Interface edits in a minibinder against 2-amino-4-hydroxy-6-hydroxymethyldihydropteridine diphosphokinase

The target was bacterial 2-amino-4-hydroxy-6-hydroxymethyldihydropteridine diphosphokinase.

Target sequence: MAKVFLSLGSNLGDRVMQLRQAVRAIADHEAVELVKSSSVYETEPVGDVPQQNFYNIVIEVTTDLSPHELLELAHTVERSLNRKRKLHWGPRTIDVDILLYNNSLINEEDLVIPHPEMLKRAFVLVPLLEIEPDIVLPRGEVALDYLHEVAGQKAEKIGSLV

Starting binder sequence: NKETKKIIKFIMKAAKAAAKKKDPRKDLFKIFINFFQQDKKTLKEIYKELKKKLKKLEKKKSKKEKLAKKFIKKALKLLKAMIKNSQ

Here is the predicted structure of the unmutated complex.
């Protein structure tokens, strides 16, 4: 079974409920086992466009799914939850991103692992380090050392999913 | 000021504990994440007080004090970056 970290984010509607539903949908898959879930963090959207702050978590799962099967699961969860809002091309209610899949290095058009933004975003680093403070990426990056790179980004703990 | 004193006590306790360990990363993370929860005013107060504590430690040259100083210097580096980038 592969050790996987996923980043989940929501900035529309009941953001905690969206995150709960997404985690449940992922964990209910027969080939997936939820291992850890971070606290919920409130973070600012990227850019200057006015919008609500994101709620973000990172989860650790184990899975027998391949990286591409896991990507398809993530897309299925996103489509399912975003369709409930019935918005055409509107803001997304949930984002699910693959951060790490074991120690794999994947660089494909539709799948890049480690996620290229994970060391550049407090909304990934902070919850990731909460559940795995010792994490080292496949190329040897010690994730804790990158907190200095995101020091200007908001990442405020607001509670837990459960 | 009470929140600052509480945080400084926590940092100093963690620095002592980390000096006894091979790998202080869990303790550093707990401190670093706390800084993300503080406003700029509180971060500046913590920075000022922690620098005072570091100066007192720099007068001592034991091996345990050397490890505690390294821990505190890492915390100060993050605080400085957060204060500079905070509003």
């Amino acid at each position: 079974m592969a050790k996987v970290f996923l980043s989940l984010g929501s900035n529309l509607g009941d953001r905690v409920m969206q995150l709960r539903q997404a985690v449940r949908a992922i964990a209910d898959h027969e080939a997936v086992e939820l291992v850890k879930s971070s606290s919920v963090y409130e973070t600012e959207p990227v850019g200057d466009v006015p919008q609500q702050n994101f709620y973000n978590i990172v989860i650790e799962v184990t899975t027998d799914l391949s990286p591409h099967e896991l990507l398809e699961l993530a897309h299925t969860v996103e489509r399912s939850l975003n369709r409930k809002r019935k918005l055409h091309w509107g803001p997304r209610t949930i984002d699910v991103d693959i951060l790490l899949y074991n120690n794999s290095l994947i660089n494909e058009e539709d799948l890049v692992i480690p996620h290229p933004e994970m060391l550049k975003r407090a909304f990934v680093l902070v919850p990731l380090l909460e559940i795995e403070p010792d994490i080292v990426l496949p190329r040897g990056e010690v994730a804790l050392d990158y907190l200095h790179e995101v020091a200007g980004q908001k990442a405020e703990k607001i509670g837990s999913l459960v | 000021n009470k929140e600052t004193k509480k945080i400084i006590k926590f940092i100093m306790k963690a620095a002592k504990a980390a000096a006894k360990k091979k790998d202080p990363r869990k303790d550093l993370f707990k401190i670093f994440i706390n800084f993300f929860q503080q406003d700029k005013k509180t971060l500046k107060e913590i920075y000022k007080e922690l620098k005072k504590k570091l100066k007192k430690l720099e007068k001592k040259k034991s091996k345990k004090e050397k490890l505690a100083k390294k821990f505190i210097k890492k915390a100060l580096k993050l605080l400085k970056a957060m204060i500079k980038n905070s509003q």

Every structure and effect described here was predicted by computation, and none was measured.

The first candidate introduced F29Y and K74R into the starting binder. F29, in helix 2, had packed against target L129, E130, P133 and L144, while K74, in helix 4, had grazed target H148. The ranking was essentially unchanged, and the starting design remained the current lead. The candidate could not be placed reliably on the target, so the fit of the added hydroxyl was uncertain.

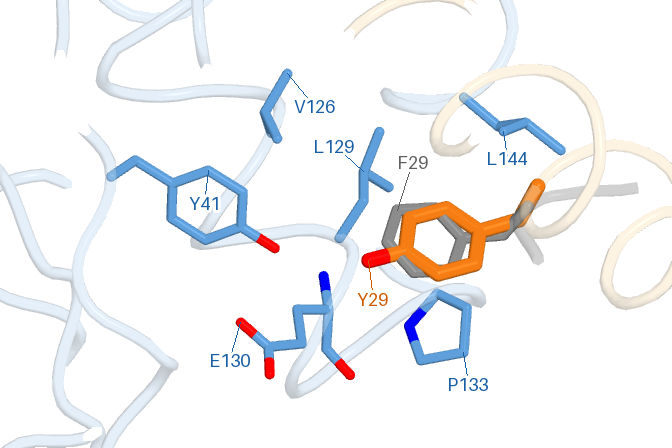
Binder edit F29Y, with the old side chain in gray, the new one in orange, and target residues including L129, E130, P133 and L144 in blue. Only one of the repeated predictions is pictured each time, with dashes for its possible hydrogen bonds; only those that persist from model to model count as bonds in the text.

The next candidate paired I33M with M82K, replacing binder residues that had contacted target V126 and A151, respectively. It ranked worse than the current lead. Its binding mode was unresolved, although a charge beside the nonpolar target A151 may have been unfavorable.

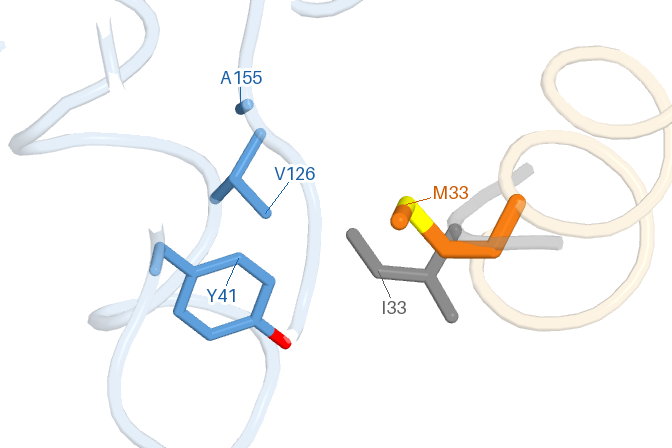
Binder edit I33M near target Y41, V126 and A155.

F29L, I33V, Q37Y and L78T were then combined. Binder F29 had lain against the patch around target L129, I33 against target V126, and L78 against target H148. Binder Q37 had touched target E156 and hydrogen-bonded to the backbone of target K157. The combination underperformed in silico. No dependable complex emerged, but smaller nonpolar side chains or loss of the glutamine amide could have contributed.

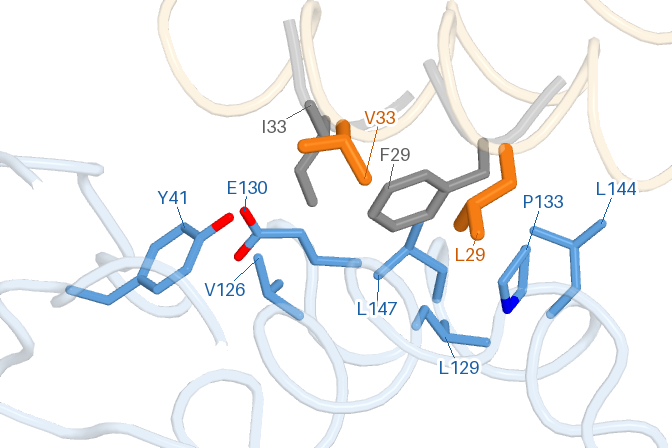
Binder edits F29L and I33V with target V126, L129, E130 and P133.

L78I was tested alone, at the binder leucine resting on target H148. The edit was predicted to diminish binding. The new contacts were uncertain, but because the two residues are isomers, shape probably mattered: isoleucine branches closer to the backbone and is somewhat less suited to helices.

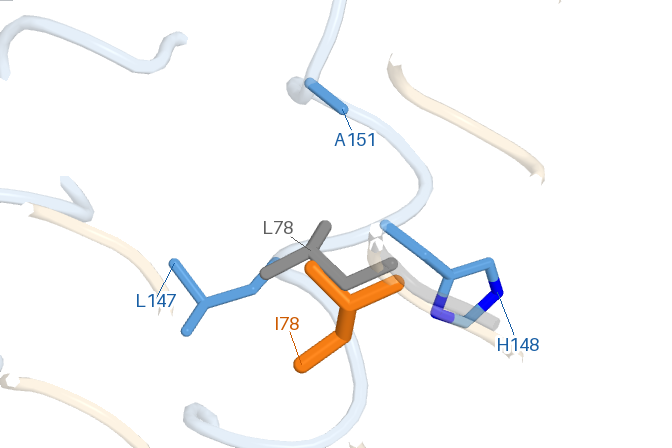
Binder edit L78I beside target L147, H148 and A151.

Another candidate carried L28S, F32S, K74V and L78E. Binder L28 had brushed target L144, and F32 had covered target L144 and L147. Binder L78 and, marginally, K74 had met target H148. This set ranked worse. Its position on the target was poorly defined, and placing polar groups against the target leucines plausibly weakened hydrophobic packing.

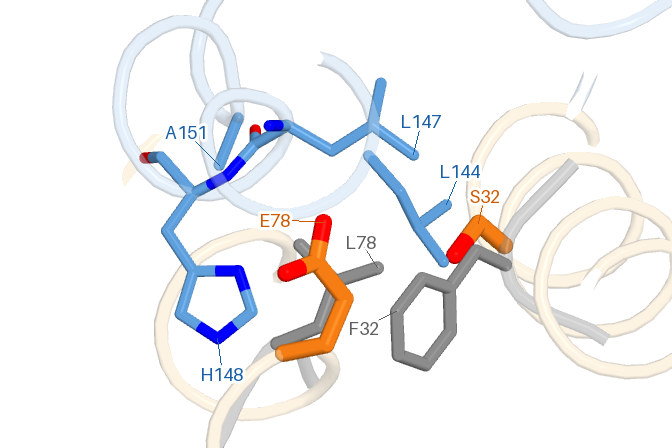
Binder edits L78E and F32S, superimposed on the earlier design's pose, with target L144, L147 and H148.

F32M and K77R altered the binder ring on target L144 and L147 and the binder lysine alongside target H148. Together they underperformed the current lead in silico. The model offered no trustworthy contacts, though flexible methionine may have been a poor substitute for a flat aromatic surface.

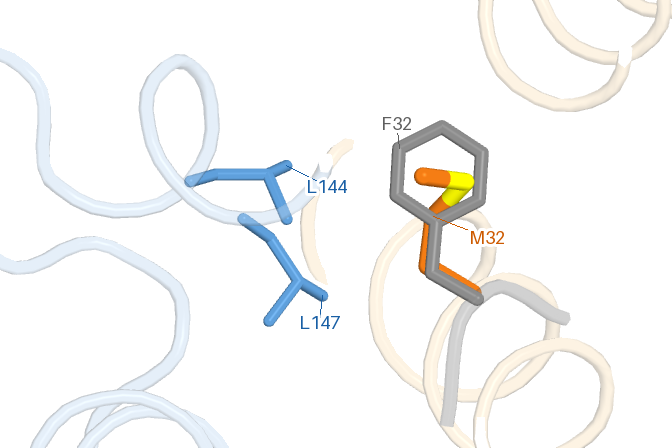
Binder edit F32M facing target L144 and L147.

R25K, F32L, F36Y and K77R followed. Binder R25 had touched target L144 and formed a salt bridge with target D134. Binder F32 and F36 had shared target L147, also reaching target L144 and V126, respectively, and binder K77 had contacted target H148. Binding was predicted to diminish. With no reliable arrangement to inspect, losing the ring at binder position 32 was only one possible cause.

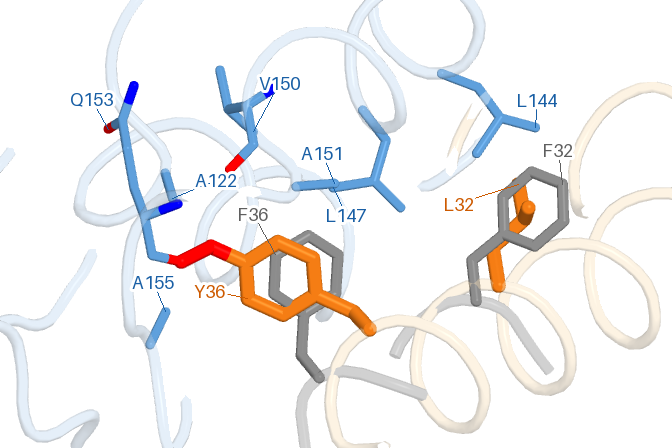
Binder edits F36Y and F32L with target L144, L147, V150 and A155.

The next edits were D23N, R25S, L28Q and N85A. Binder D23, in a loop, had sat near the like-charged target D134, the salt-bridge partner of binder R25. Binder L28 had scarcely reached target L144, and N85 had rested on target G152. This candidate ranked better and became the current lead. Binder N23 and S25 both hydrogen-bonded to target D134, S25 also met target P133, and Q28 packed against target L144, while A85 only skimmed target A151 and G152.

Elsewhere, binder K74 gained a salt bridge to target D145, and binder L78 and A81 gained contacts with target L147 and H148, respectively. Binder K26 lost its packing on target P133, as did F36 on target V126. Relief of charge repulsion and closer seating of helix 4 may have outweighed the lost salt bridge, but no edit could be credited individually.

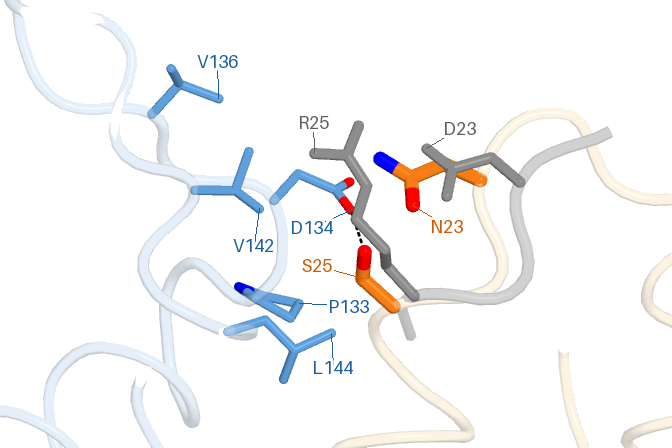
Binder edits R25S and D23N near target P133, D134 and L144.

F36M was made alone, at a binder ring that now lay against target K154 and A155. It was predicted to boost binding greatly and was carried forward. Binder M36 made only glancing contact with target A155, so the contacts did not explain the gain. Removing a bulky, rigid ring may have let the remaining interface settle.

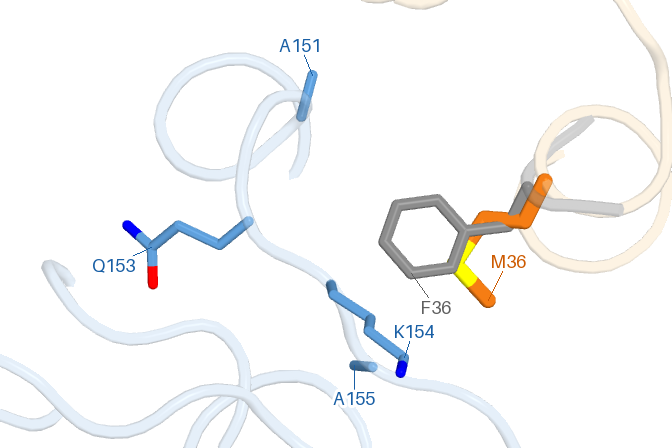
Binder edit F36M near target Q153, K154 and A155.

F29Y, F32N, M36F and K74H were applied next. In the current lead, F29 had contacted target V126, L129 and E130, and F32 had contacted target V126 and L147. Binder M36 had grazed target A155, and K74 had paired with target D145. The candidate ranked far worse. Its pose was indeterminate, but reversing F36M probably contributed, perhaps alongside loss of the ring at position 32 and the salt bridge.

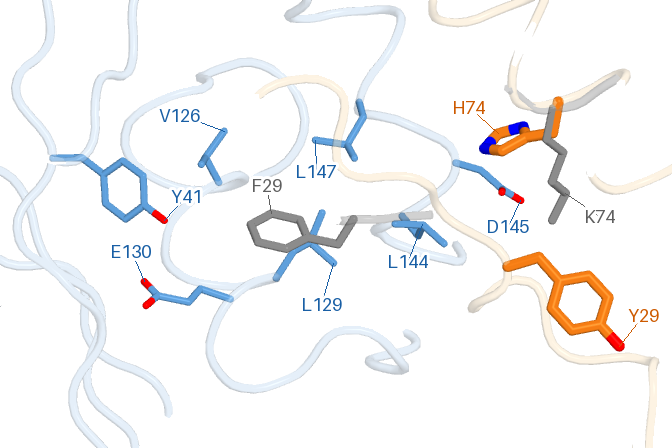
Binder edits F29Y and K74H, overlaid on the earlier design's pose, with target V126, L129, E130 and D145.

Another candidate combined F29T, F32L, K77H and A81W. Both binder phenylalanines had touched target V126, while binder K77 and A81 had lain against target H148. It underperformed severely in silico. No credible placement was found. Removing both rings may have stripped away packing, and tryptophan may have crowded the space that alanine occupied.

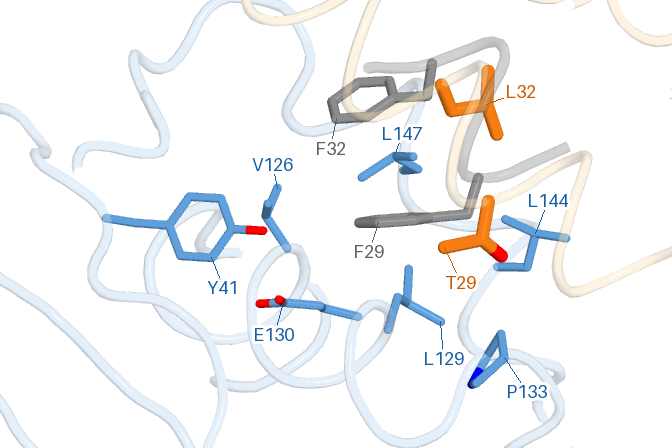
Binder edits F29T and F32L with target V126, L129, L144 and L147.

K26R and F32Y changed a binder lysine that had lightly touched target P133 and the binder ring on target V126 and L147. The pair outperformed the current lead in silico and replaced it. Binder R26 packed against target P133 and Y32 kept both ring contacts, although binder M82 lost its packing on target A151. Arginine's broad end may have suited the proline while tyrosine preserved the aromatic surface, but their contributions were not separated.

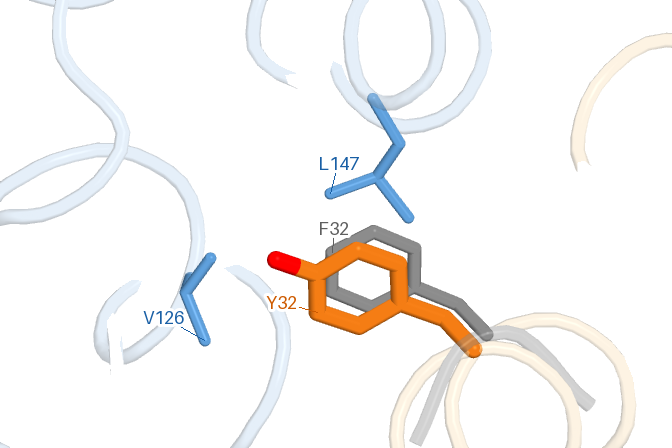
Binder edit F32Y beside target V126 and L147.

K63P altered a residue of binder helix 4 that had no persistent target contact. The candidate ranked about level with the current lead and was not adopted. Proline likewise made no steady contact, while binder M82 regained target A151. Proline often disrupts helices, but it appeared to be tolerated here.

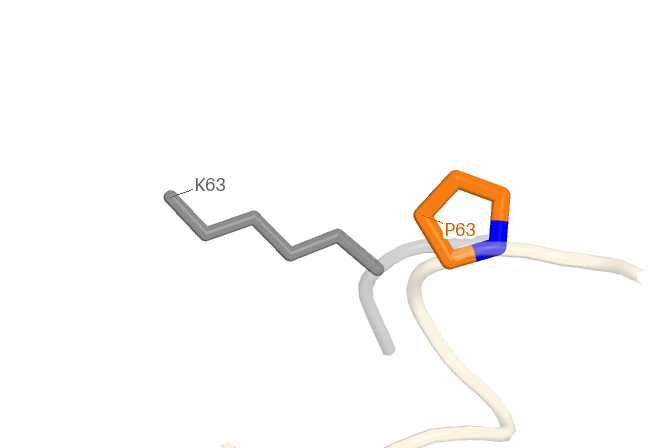
Binder edit K63P, with no target residue near enough to draw.

A75L and L78I were tested together. Binder A75 had lacked a stable target partner, whereas L78 had packed against target L147 and H148. The edits were predicted to diminish binding. Binder L75 found no steady partner either, and I78 retained only target H148. Binder Y32 lost target V126, although N23 hydrogen-bonded to target D134 and M82 met target A151. Poorer hydrophobic packing was a likely cause, consistent with the earlier result for L78I alone.

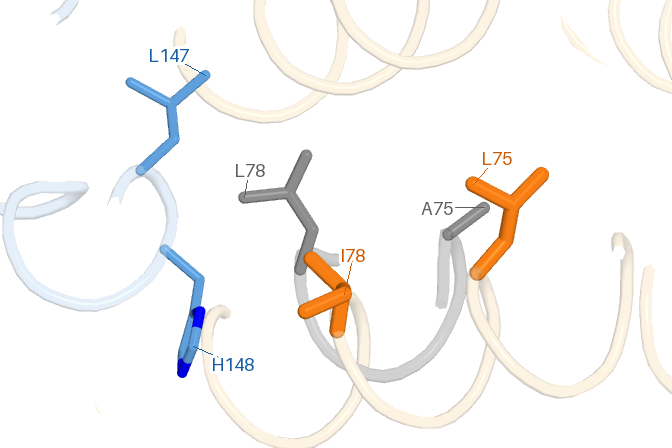
Binder edits L78I and A75L with target L147 and H148.

P24S replaced a proline in binder helix 2 that had not consistently touched the target. Predicted binding hardly changed, and the current lead was retained. Serine also formed no lasting contact, suggesting that the interface depended little on this side chain.

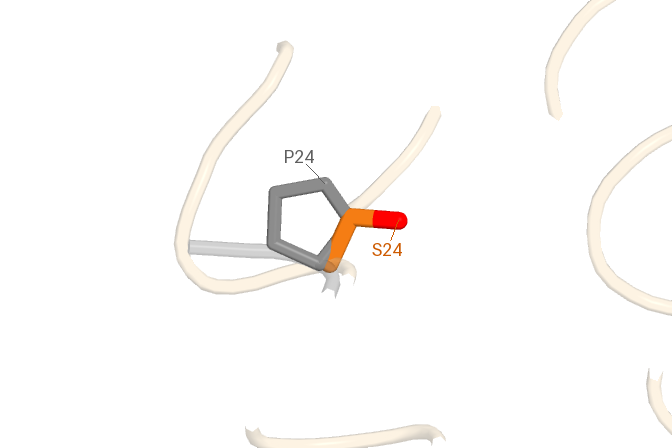
Binder edit P24S, with no target residue within drawing range.

F29L and Y32K replaced the binder rings that had shared target V126, with F29 also on target L129 and E130 and Y32 on target L147. This candidate ranked far worse than the current lead. Its bound geometry was unclear, but a smaller side chain at position 29 and a charge facing valine and leucine probably suited this largely nonpolar patch poorly.

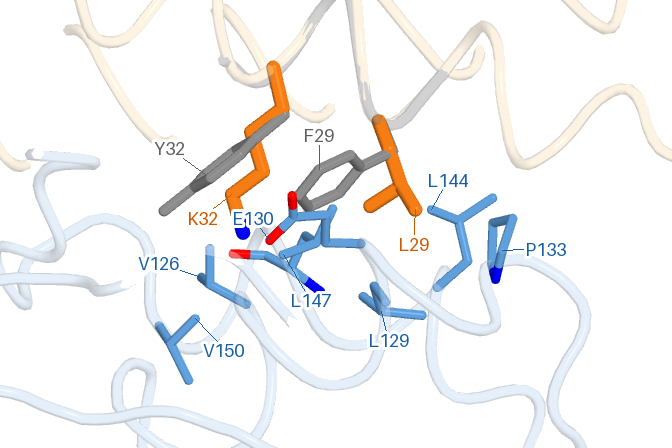
Binder edits F29L and Y32K, mapped onto the earlier design's pose, with target V126, L129, E130 and L147.

The best design overall carried D23N, R25S, K26R, L28Q, F32Y, F36M and N85A. It ranked far better than the starting binder, and its interface was predicted with confidence.

Final binder sequence: NKETKKIIKFIMKAAKAAAKKKNPSRDQFKIYINFMQQDKKTLKEIYKELKKKLKKLEKKKSKKEKLAKKFIKKALKLLKAMIKASQ

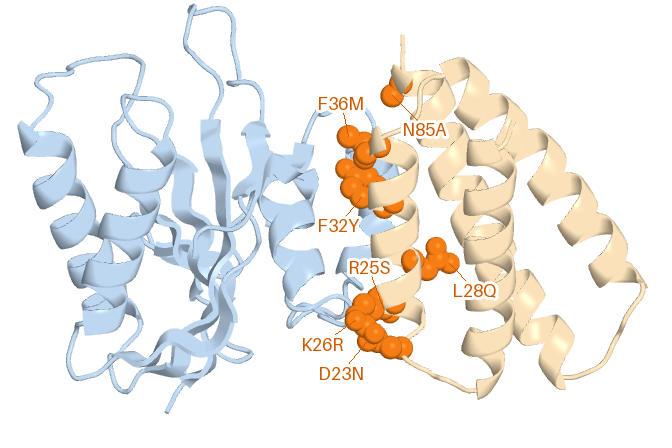
The whole final complex, with the target in pale blue, the binder in pale orange and side chains that differ from the start as orange spheres.

The predictions favored an interface carried by binder helices 2 and 4. Aromatic residues at binder positions 29 and 32, finally phenylalanine and tyrosine, covered target V126, L129, E130 and L147. Near target P133 and D134, the favored combination was a neutral residue at binder position 23, a small hydrogen-bonding serine at 25 and arginine at 26, with binder Q28 against target L144. In helix 4, binder K74 supplied a positive charge for target D145, and L78 offered a nonpolar fit to target L147 and H148. Binder K77 and the small A81 also met target H148, and A85 met target A151.

The clearest predicted preferences, each isolated by a single edit, were methionine over phenylalanine at binder position 36 and leucine over isoleucine at 78. Less directly, the combined edits argued against removing the rings at binder positions 29 and 32, placing an acid near target D134, making binder position 78 polar, or adding bulk at 81.